Mutations in a minibinder against a Bacteroidales peptidyl-prolyl cis-trans isomerase

The target was a peptidyl-prolyl cis-trans isomerase from Bacteroidales.

Target sequence: MYYRKKQKRPNPYKEANEAFLEAKAREEGIVALDNGVLYKVLEKGGGTRTPTPRGIVYVHYTGRLIDGTVFDTTEGEALPALFRVNELIMGWQIALTRMHEGDTWEVYIPAKWAYGATKMDDIPAYSTLVFTMTLVKIER

Starting binder sequence: MTDEELDQLYKALRYSLDDTQDYLSDSKNEDSEGREVAEALEIVLKPMVEELKKELERRGYKSRKV

The two are predicted to dock like this:
């Protein structure tokens, strides 16, 4: 008895977000991790410590969709945001645990390591997320 | 207090509460010397964390997308 797979619905937005990552992976300065997260070091900090999964960090960031639309930012805020690493989307955990204090990275996160098929307010389902992230301080 | 300052305070206290509760839930700490201090800390932190959470909700503070 043979299974017939259900035919996939066309999803141009999902395809565009996947294509964005494929194109980005070929750009100069991009580091491709084996889990599909991409990053580019914008500025190296002077720190030598890397956050742990249970660690607490201060981060300045801006999050964008592939069309450049900002969905969240700390720009203009006096204080960086405070987070426990293991409560964040997996793409952030992957990036933060490789960053050193003071680093600024641009991080490109596939939807599977962010919100996947779930729409989140201004973030459509299947979005690749682009973050500029500064690890301001590792609190503990 | 700005919304951002309130959120940072809320997070700092909530993480302290979480760590206190982890300490108290570990059977290795059942008879430890520091247990009474941790119990007192939980009593103080728990209502503070709840009040800060309610205030952020009352302000309509939008959760960070991370």
């Amino acid at each position: 008895m043979y299974y017939r797979k259900k035919q996939k619905r066309p999803n141009p937005y999902k395809e565009a977000n996947e294509a964005f990552l494929e194109a980005k992976a070929r750009e100069e300065g991009i580091v491709a991790l084996d889990n599909g997260v991409l990053y580019k070091v914008l500025e190296k900090g002077g720190g030598t410590r890397t956050p742990t999964p249970r660690g607490i960090v201060y981060v300045h960031y801006t999050g964008r969709l592939i069309d450049g639309t900002v969905f969240d930012t700390t720009e203009g805020e006096a204080l960086p945001a405070l987070f426990r690493v293991n409560e964040l989307i997996m793409g952030w955990q992957i990036a933060l645990t490789r960053m050193h204090e003071g680093d600024t990275w641009e991080v490109y996160i596939p939807a599977k390591w962010a919100y996947g098929a779930t729409k989140m307010d201004d973030i459509p389902a299947y979005s690749t997320l682009v973050f500029t992230m500064t690890l301001v301080k590792i609190e503990r | 207090m700005t919304d951002e300052e309130l959120d940072q305070l809320y997070k700092a206290l909530r993480y302290s509460l979480d760590d206190t509760q982890d300490y108290l839930s570990d059977s290795k700490n059942e008879d430890s010397e520091g247990r009474e201090v941790a119990e007192a800390l939980e009593i103080v932190l728990k209502p503070m964390v709840e009040e800060l959470k309610k205030e952020l909700e009352r302000r309509g503070y939008k959760s960070r997308k991370v």

All structures and changes in binding were predicted by computer, and none was measured experimentally.

The first mutant changed the binder's Glu4 to Leu, Glu5 to Leu, Arg64 to Ala and Lys65 to Arg, and scored below the starting design, which remained the reference. Leu4 removed a like-charge pairing with target Glu77, but Leu5 only grazed target Leu79. Ala64 still touched target Phe83 while giving up arginine's contacts with Tyr61 and Ala81 and its salt bridge to Glu77. Arg65 traded nonpolar contacts with target Phe71 and Ile123 for further polar ones. No single mutation could be blamed.

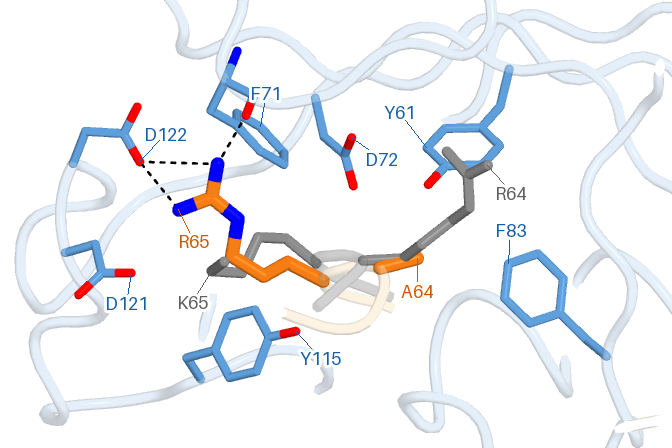
Lys65 to Arg and Arg64 to Ala near target Phe71, Phe83 and Asp121, with old side chains in gray, new ones in orange and target residues in blue. Throughout, dashed lines are the polar contacts of just the one model drawn; the text follows the consensus of the predictions, so the two can differ.

Combining Glu4 to His, Gln8 to Phe, Lys11 to Arg and Ser16 to Lys, all in the binder's first helix, was predicted to strengthen binding. His4 replaced the like-charge pairing with a hydrogen bond to target Glu77. Phe8 lost glutamine's hydrogen bond to the backbone of target Pro80 but set an aromatic ring against Tyr58, Leu79 and Leu82, a plausible match for that hydrophobic patch. Arg11 reached target Phe83 as well as Leu82, while Lys16 made no lasting contact. The gain belonged to the set as a whole, and this mutant became the reference.

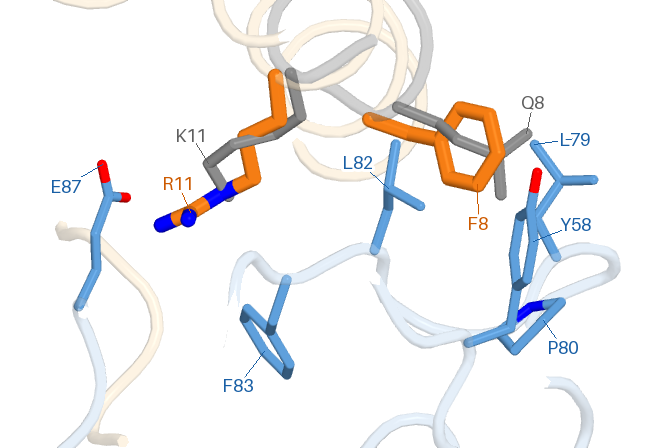
Gln8 to Phe and Lys11 to Arg beside target Tyr58, Leu79, Leu82 and Phe83.

Binder Tyr15 to Phe scored about level with the reference and was not kept. Removing the hydroxyl cost hydrogen bonds to target Glu87 and the Arg84 backbone, but the ring still lay against Ile56, Leu82, Phe83 and Arg84. The ring therefore appeared to matter more than the hydroxyl.

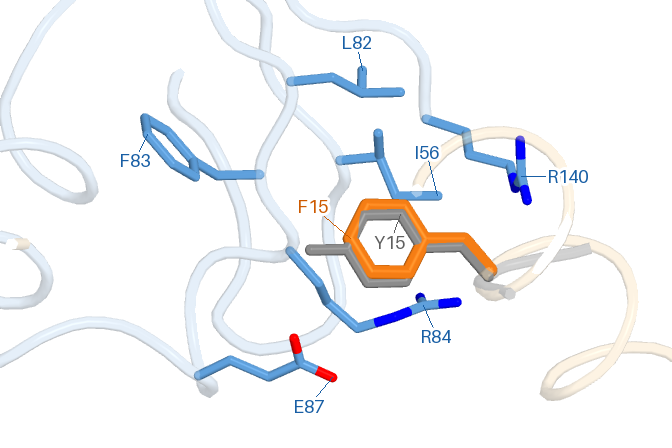
Tyr15 to Phe among target Ile56, Leu82, Phe83, Arg84 and Glu87.

Lys65 to Arg, alone in the binder's C-terminal loop, also left the prediction essentially unchanged, and lysine stayed. Arginine lost the salt bridge to target Asp121, kept the contacts with Phe71 and Ile123 and the main-chain hydrogen bond to Asp72, and added contact with Met120. Either long, basic side chain seemed acceptable.

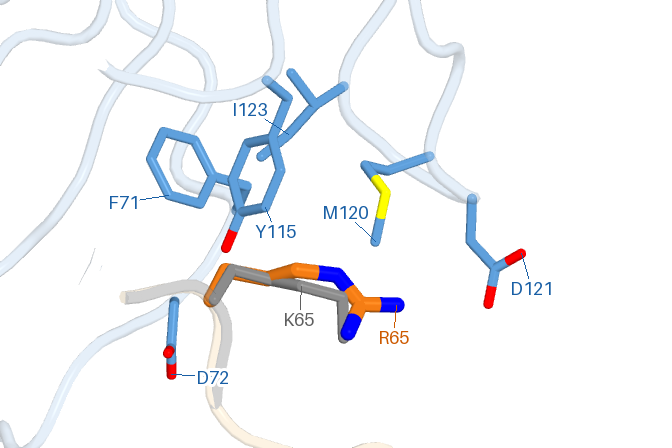
Lys65 to Arg near target Phe71, Asp72, Met120, Asp121 and Ile123.

A mutant carrying Arg14 to Lys, Asp19 to Trp, Lys65 to Ile and Val66 to Asp came out behind in the prediction. Lys14 preserved the salt bridge to target Glu87, whereas Trp19 lost the one to Arg84. The binder shifted, and Ile65 took over the site that Val66 had filled, among target Tyr61, Phe83, Leu88, Trp92 and Phe131. Asp66 ended up near the like charge of target Glu87. The rearrangement suggested that this pocket preferred a hydrophobic occupant, although the cost could not be assigned to one mutation.

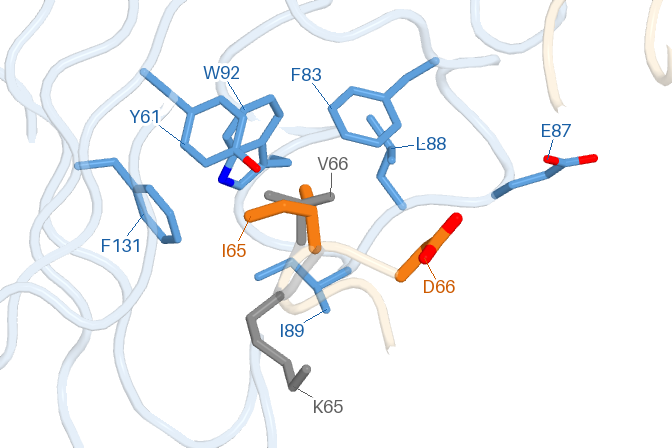
Lys65 to Ile and Val66 to Asp around target Tyr61, Phe83, Glu87, Leu88, Trp92 and Phe131.

Binder Arg64 to Pro scored above the reference and replaced it. Proline touched only target Phe83, giving up contacts with Tyr61 and Ala81 and salt bridges to Asp72 and Glu77. Meanwhile, binder His4 exchanged its hydrogen bond to target Glu77 for one to the Leu79 backbone and gained contact with Ala81. The loop's own contacts did not explain the gain. Proline may have stiffened the loop in a useful conformation, or left room for His4.

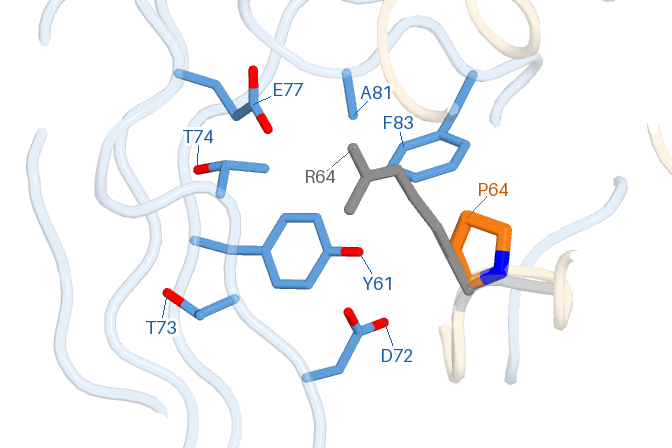
Arg64 to Pro near target Tyr61, Asp72, Glu77, Ala81 and Phe83.

Together, His4 to Ala, Glu5 to Phe, Asp19 to Tyr and Lys62 to Met were predicted to weaken binding greatly. Ala4 lost the contact with target Ala81 and the hydrogen bond to the Leu79 backbone. Tyr19 and Met62 made no stable contacts, where their predecessors had engaged target Arg84 and Asp121, respectively. Phe5 rested against target Leu79 and binder Asp18 picked up a salt bridge to target Arg84, but these gains evidently did not compensate.

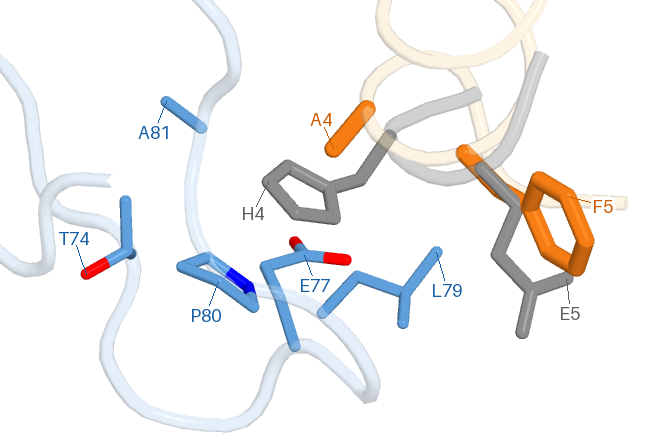
His4 to Ala and Glu5 to Phe beside target Glu77, Leu79 and Ala81.

Tyr15 to Phe, now in the binder containing Pro64, again scored on a par with the reference and was not adopted. The hydrogen bonds to target Arg84 disappeared while the ring kept its neighbors, supporting the view that its fit was the main contribution.

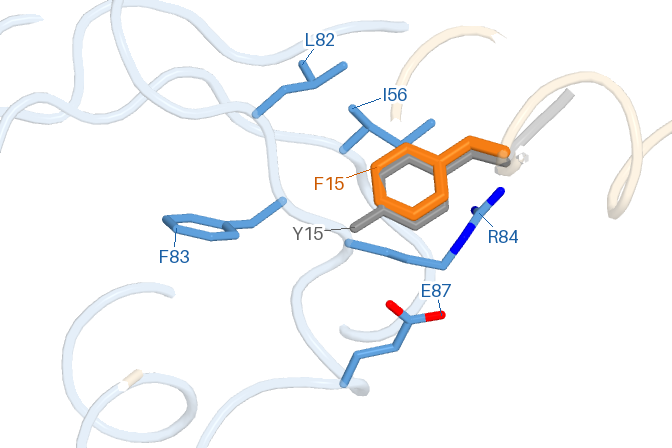
Tyr15 to Phe against target Ile56, Leu82, Phe83 and Arg84.

The combination of Thr2 to Arg, Phe8 to Leu, Arg11 to Ala and Asp22 to Trp came out far behind in the prediction. Arg2 formed a salt bridge to target Glu77, and Leu8 met the same target residues as phenylalanine had, with a smaller side chain. Ala11 no longer reached target Phe83, and Trp22 replaced the salt bridge to target Arg54 with a glancing contact. Reduced coverage of the hydrophobic surface and the lost charge pair could both have contributed.

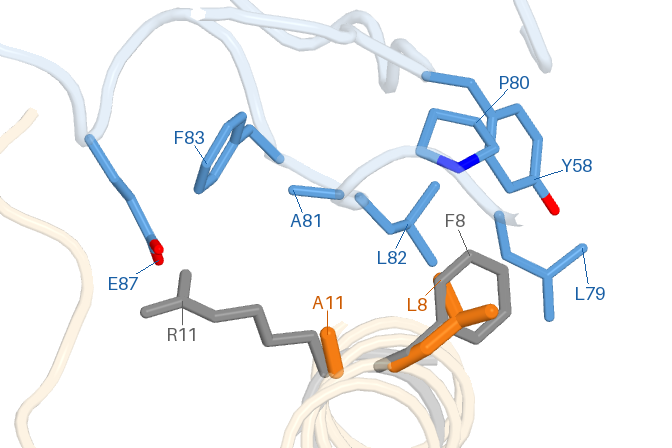
Phe8 to Leu and Arg11 to Ala near target Tyr58, Leu79, Leu82 and Phe83.

On its own, binder Arg11 to Ala scored below the reference. Alanine retained contact with target Leu82 but was too short to reach Phe83. Arginine had formed no salt bridge here, so its value probably lay in its reach across these nonpolar residues.

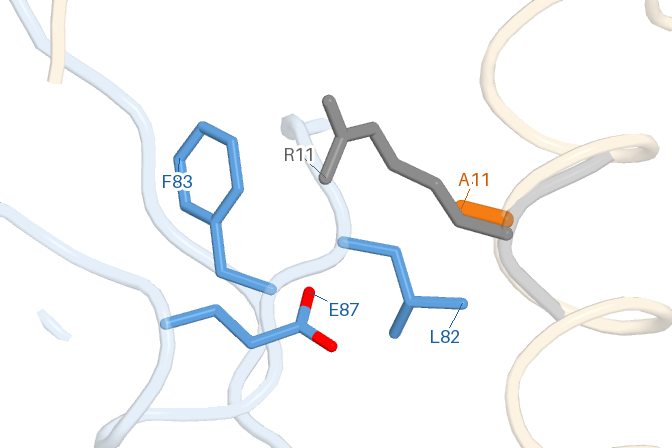
Arg11 to Ala beside target Leu82 and Phe83.

Changing binder Tyr15 to Trp was predicted to weaken binding sharply. The indole touched target Ile56 and Arg140, abandoning Leu82, Phe83 and Arg84, along with the hydrogen bonds to Arg84. Since phenylalanine had been tolerated, the larger ring system was probably too bulky for the site.

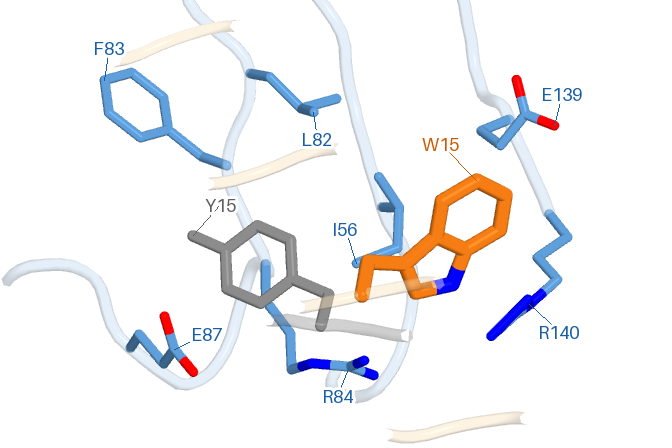
Tyr15 to Trp near target Ile56, Leu82, Phe83, Arg84 and Arg140.

Reverting binder His4 to Glu put the mutant behind the reference in the prediction. Glutamate restored the like-charge pairing with target Glu77 and lost the contacts with Ala81 and the Leu79 backbone. Both repulsion and a poorer fit were plausible causes.

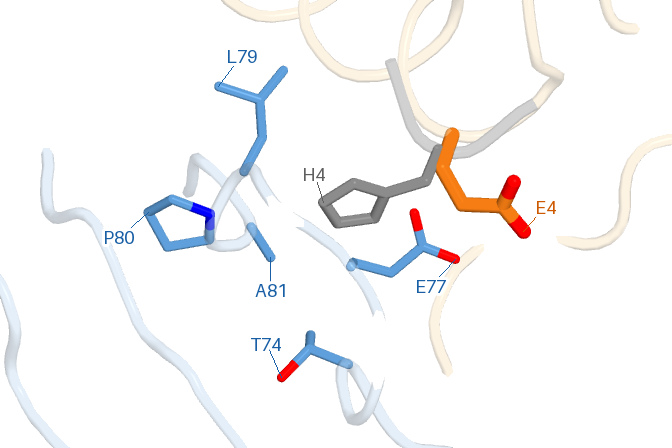
His4 to Glu beside target Glu77, Leu79 and Ala81.

Thr2 to Tyr, at the binder's N-terminus, scored far below the reference. Threonine had only brushed target Glu77, and tyrosine made no persistent contact, so the interface contacts did not account for a drop of this size.

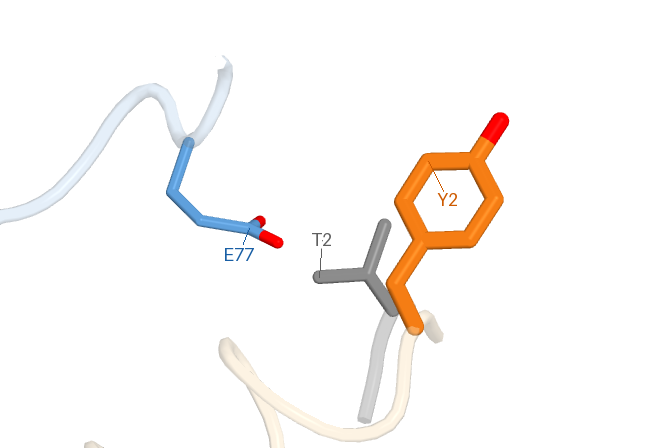
Thr2 to Tyr, shown with target Glu77.

With Lys62 to Tyr in the binder's C-terminal loop, predicted binding weakened. Lysine had lain against target Asp121, whereas tyrosine found no stable partner. A flexible, positive side chain probably suited this acidic target loop better.

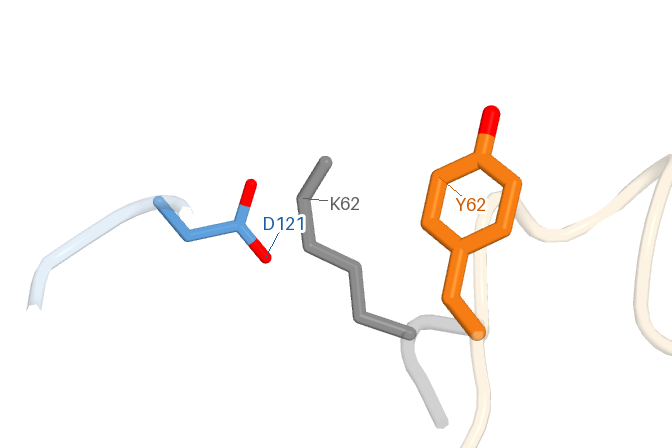
Lys62 to Tyr, shown with target Asp121.

The mutant with Glu5 to Met, Arg11 to Ala, Ala12 to Phe and Arg14 to Gly fell far behind in the prediction. Met5 remained marginal at target Leu79, and Phe12 made fuller contact with Leu82. However, Ala11 lost target Phe83, and Gly14 lost the salt bridge to Glu87 while possibly destabilizing the helix. The binder also moved, taking His4 away from target Ala81 and the Leu79 backbone. Only Arg11 to Ala had been shown to be unfavorable alone.

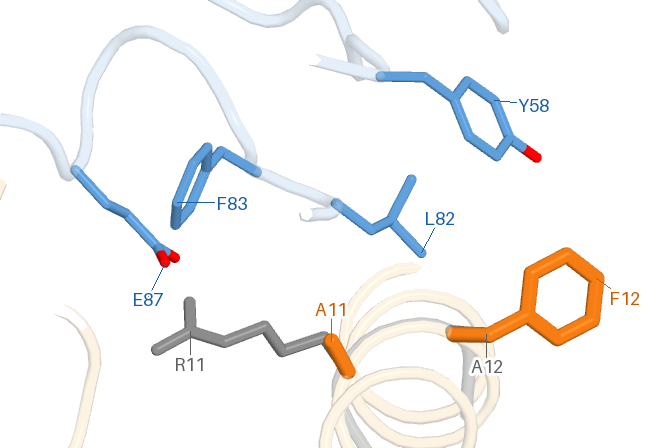
Arg11 to Ala and Ala12 to Phe near target Tyr58, Leu82 and Phe83.

Binder Lys62 to Arg scored about the same as the reference and was not retained. Arginine kept the contact with target Asp121 and added a salt bridge to Asp122. This fitted a preference for a basic residue here, although the added bridge brought no evident benefit.

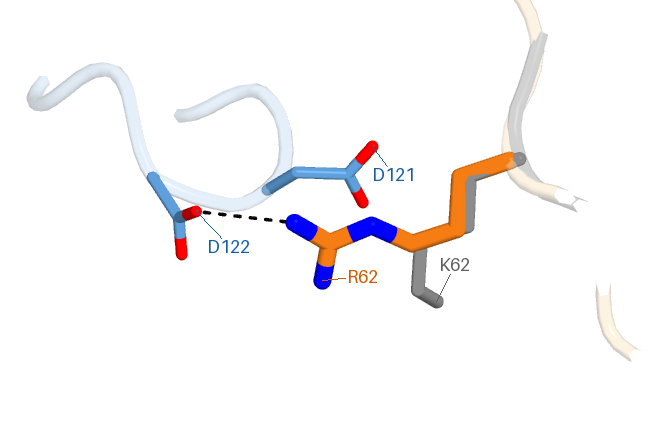
Lys62 to Arg beside target Asp121 and Asp122.

The best design carried Glu4 to His, Gln8 to Phe, Lys11 to Arg, Ser16 to Lys and Arg64 to Pro. It scored far above the starting design, and its interface was predicted with confidence.

Final binder sequence: MTDHELDFLYRALRYKLDDTQDYLSDSKNEDSEGREVAEALEIVLKPMVEELKKELERRGYKSPKV

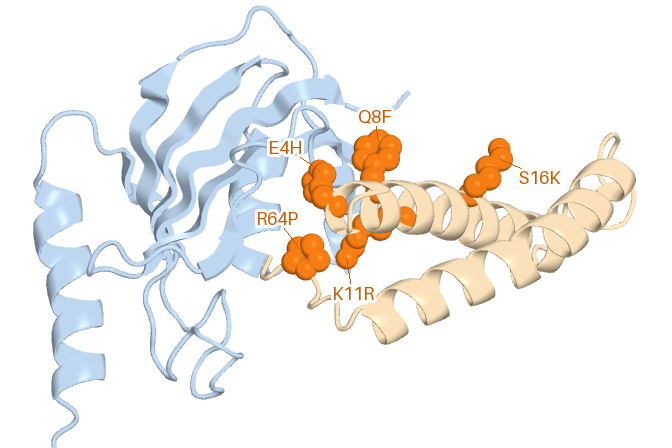
The final complex, with the target in pale blue, the binder in pale orange and side chains that differ from the start as orange spheres.

Overall, the predictions favored a binder helix that covered the target's hydrophobic surface around Tyr58, Leu79, Leu82 and Phe83. Single mutations supported histidine over glutamate at binder position 4, near target Glu77, a long arginine over alanine at 11, and tyrosine or phenylalanine at 15. Phe8 and the salt bridges from binder Arg14, Asp19 and Asp22 to target Glu87, Arg84 and Arg54, respectively, were part of the best interface but were never tested singly.

In the binder's C-terminal loop, the predictions favored proline at 64 and accepted lysine or arginine at 62 and 65, near target Asp121. Binder Val66 filled the target pocket lined by Tyr61, Phe83, Leu88, Trp92 and Phe131, which appeared to call for a hydrophobic side chain. The predictions argued against an acid at binder position 4, alanine at 11, tryptophan at 15 and tyrosine at 2 or 62. Mutants that replaced Asp19 or Asp22 with aromatic residues also scored lower, though always alongside other mutations.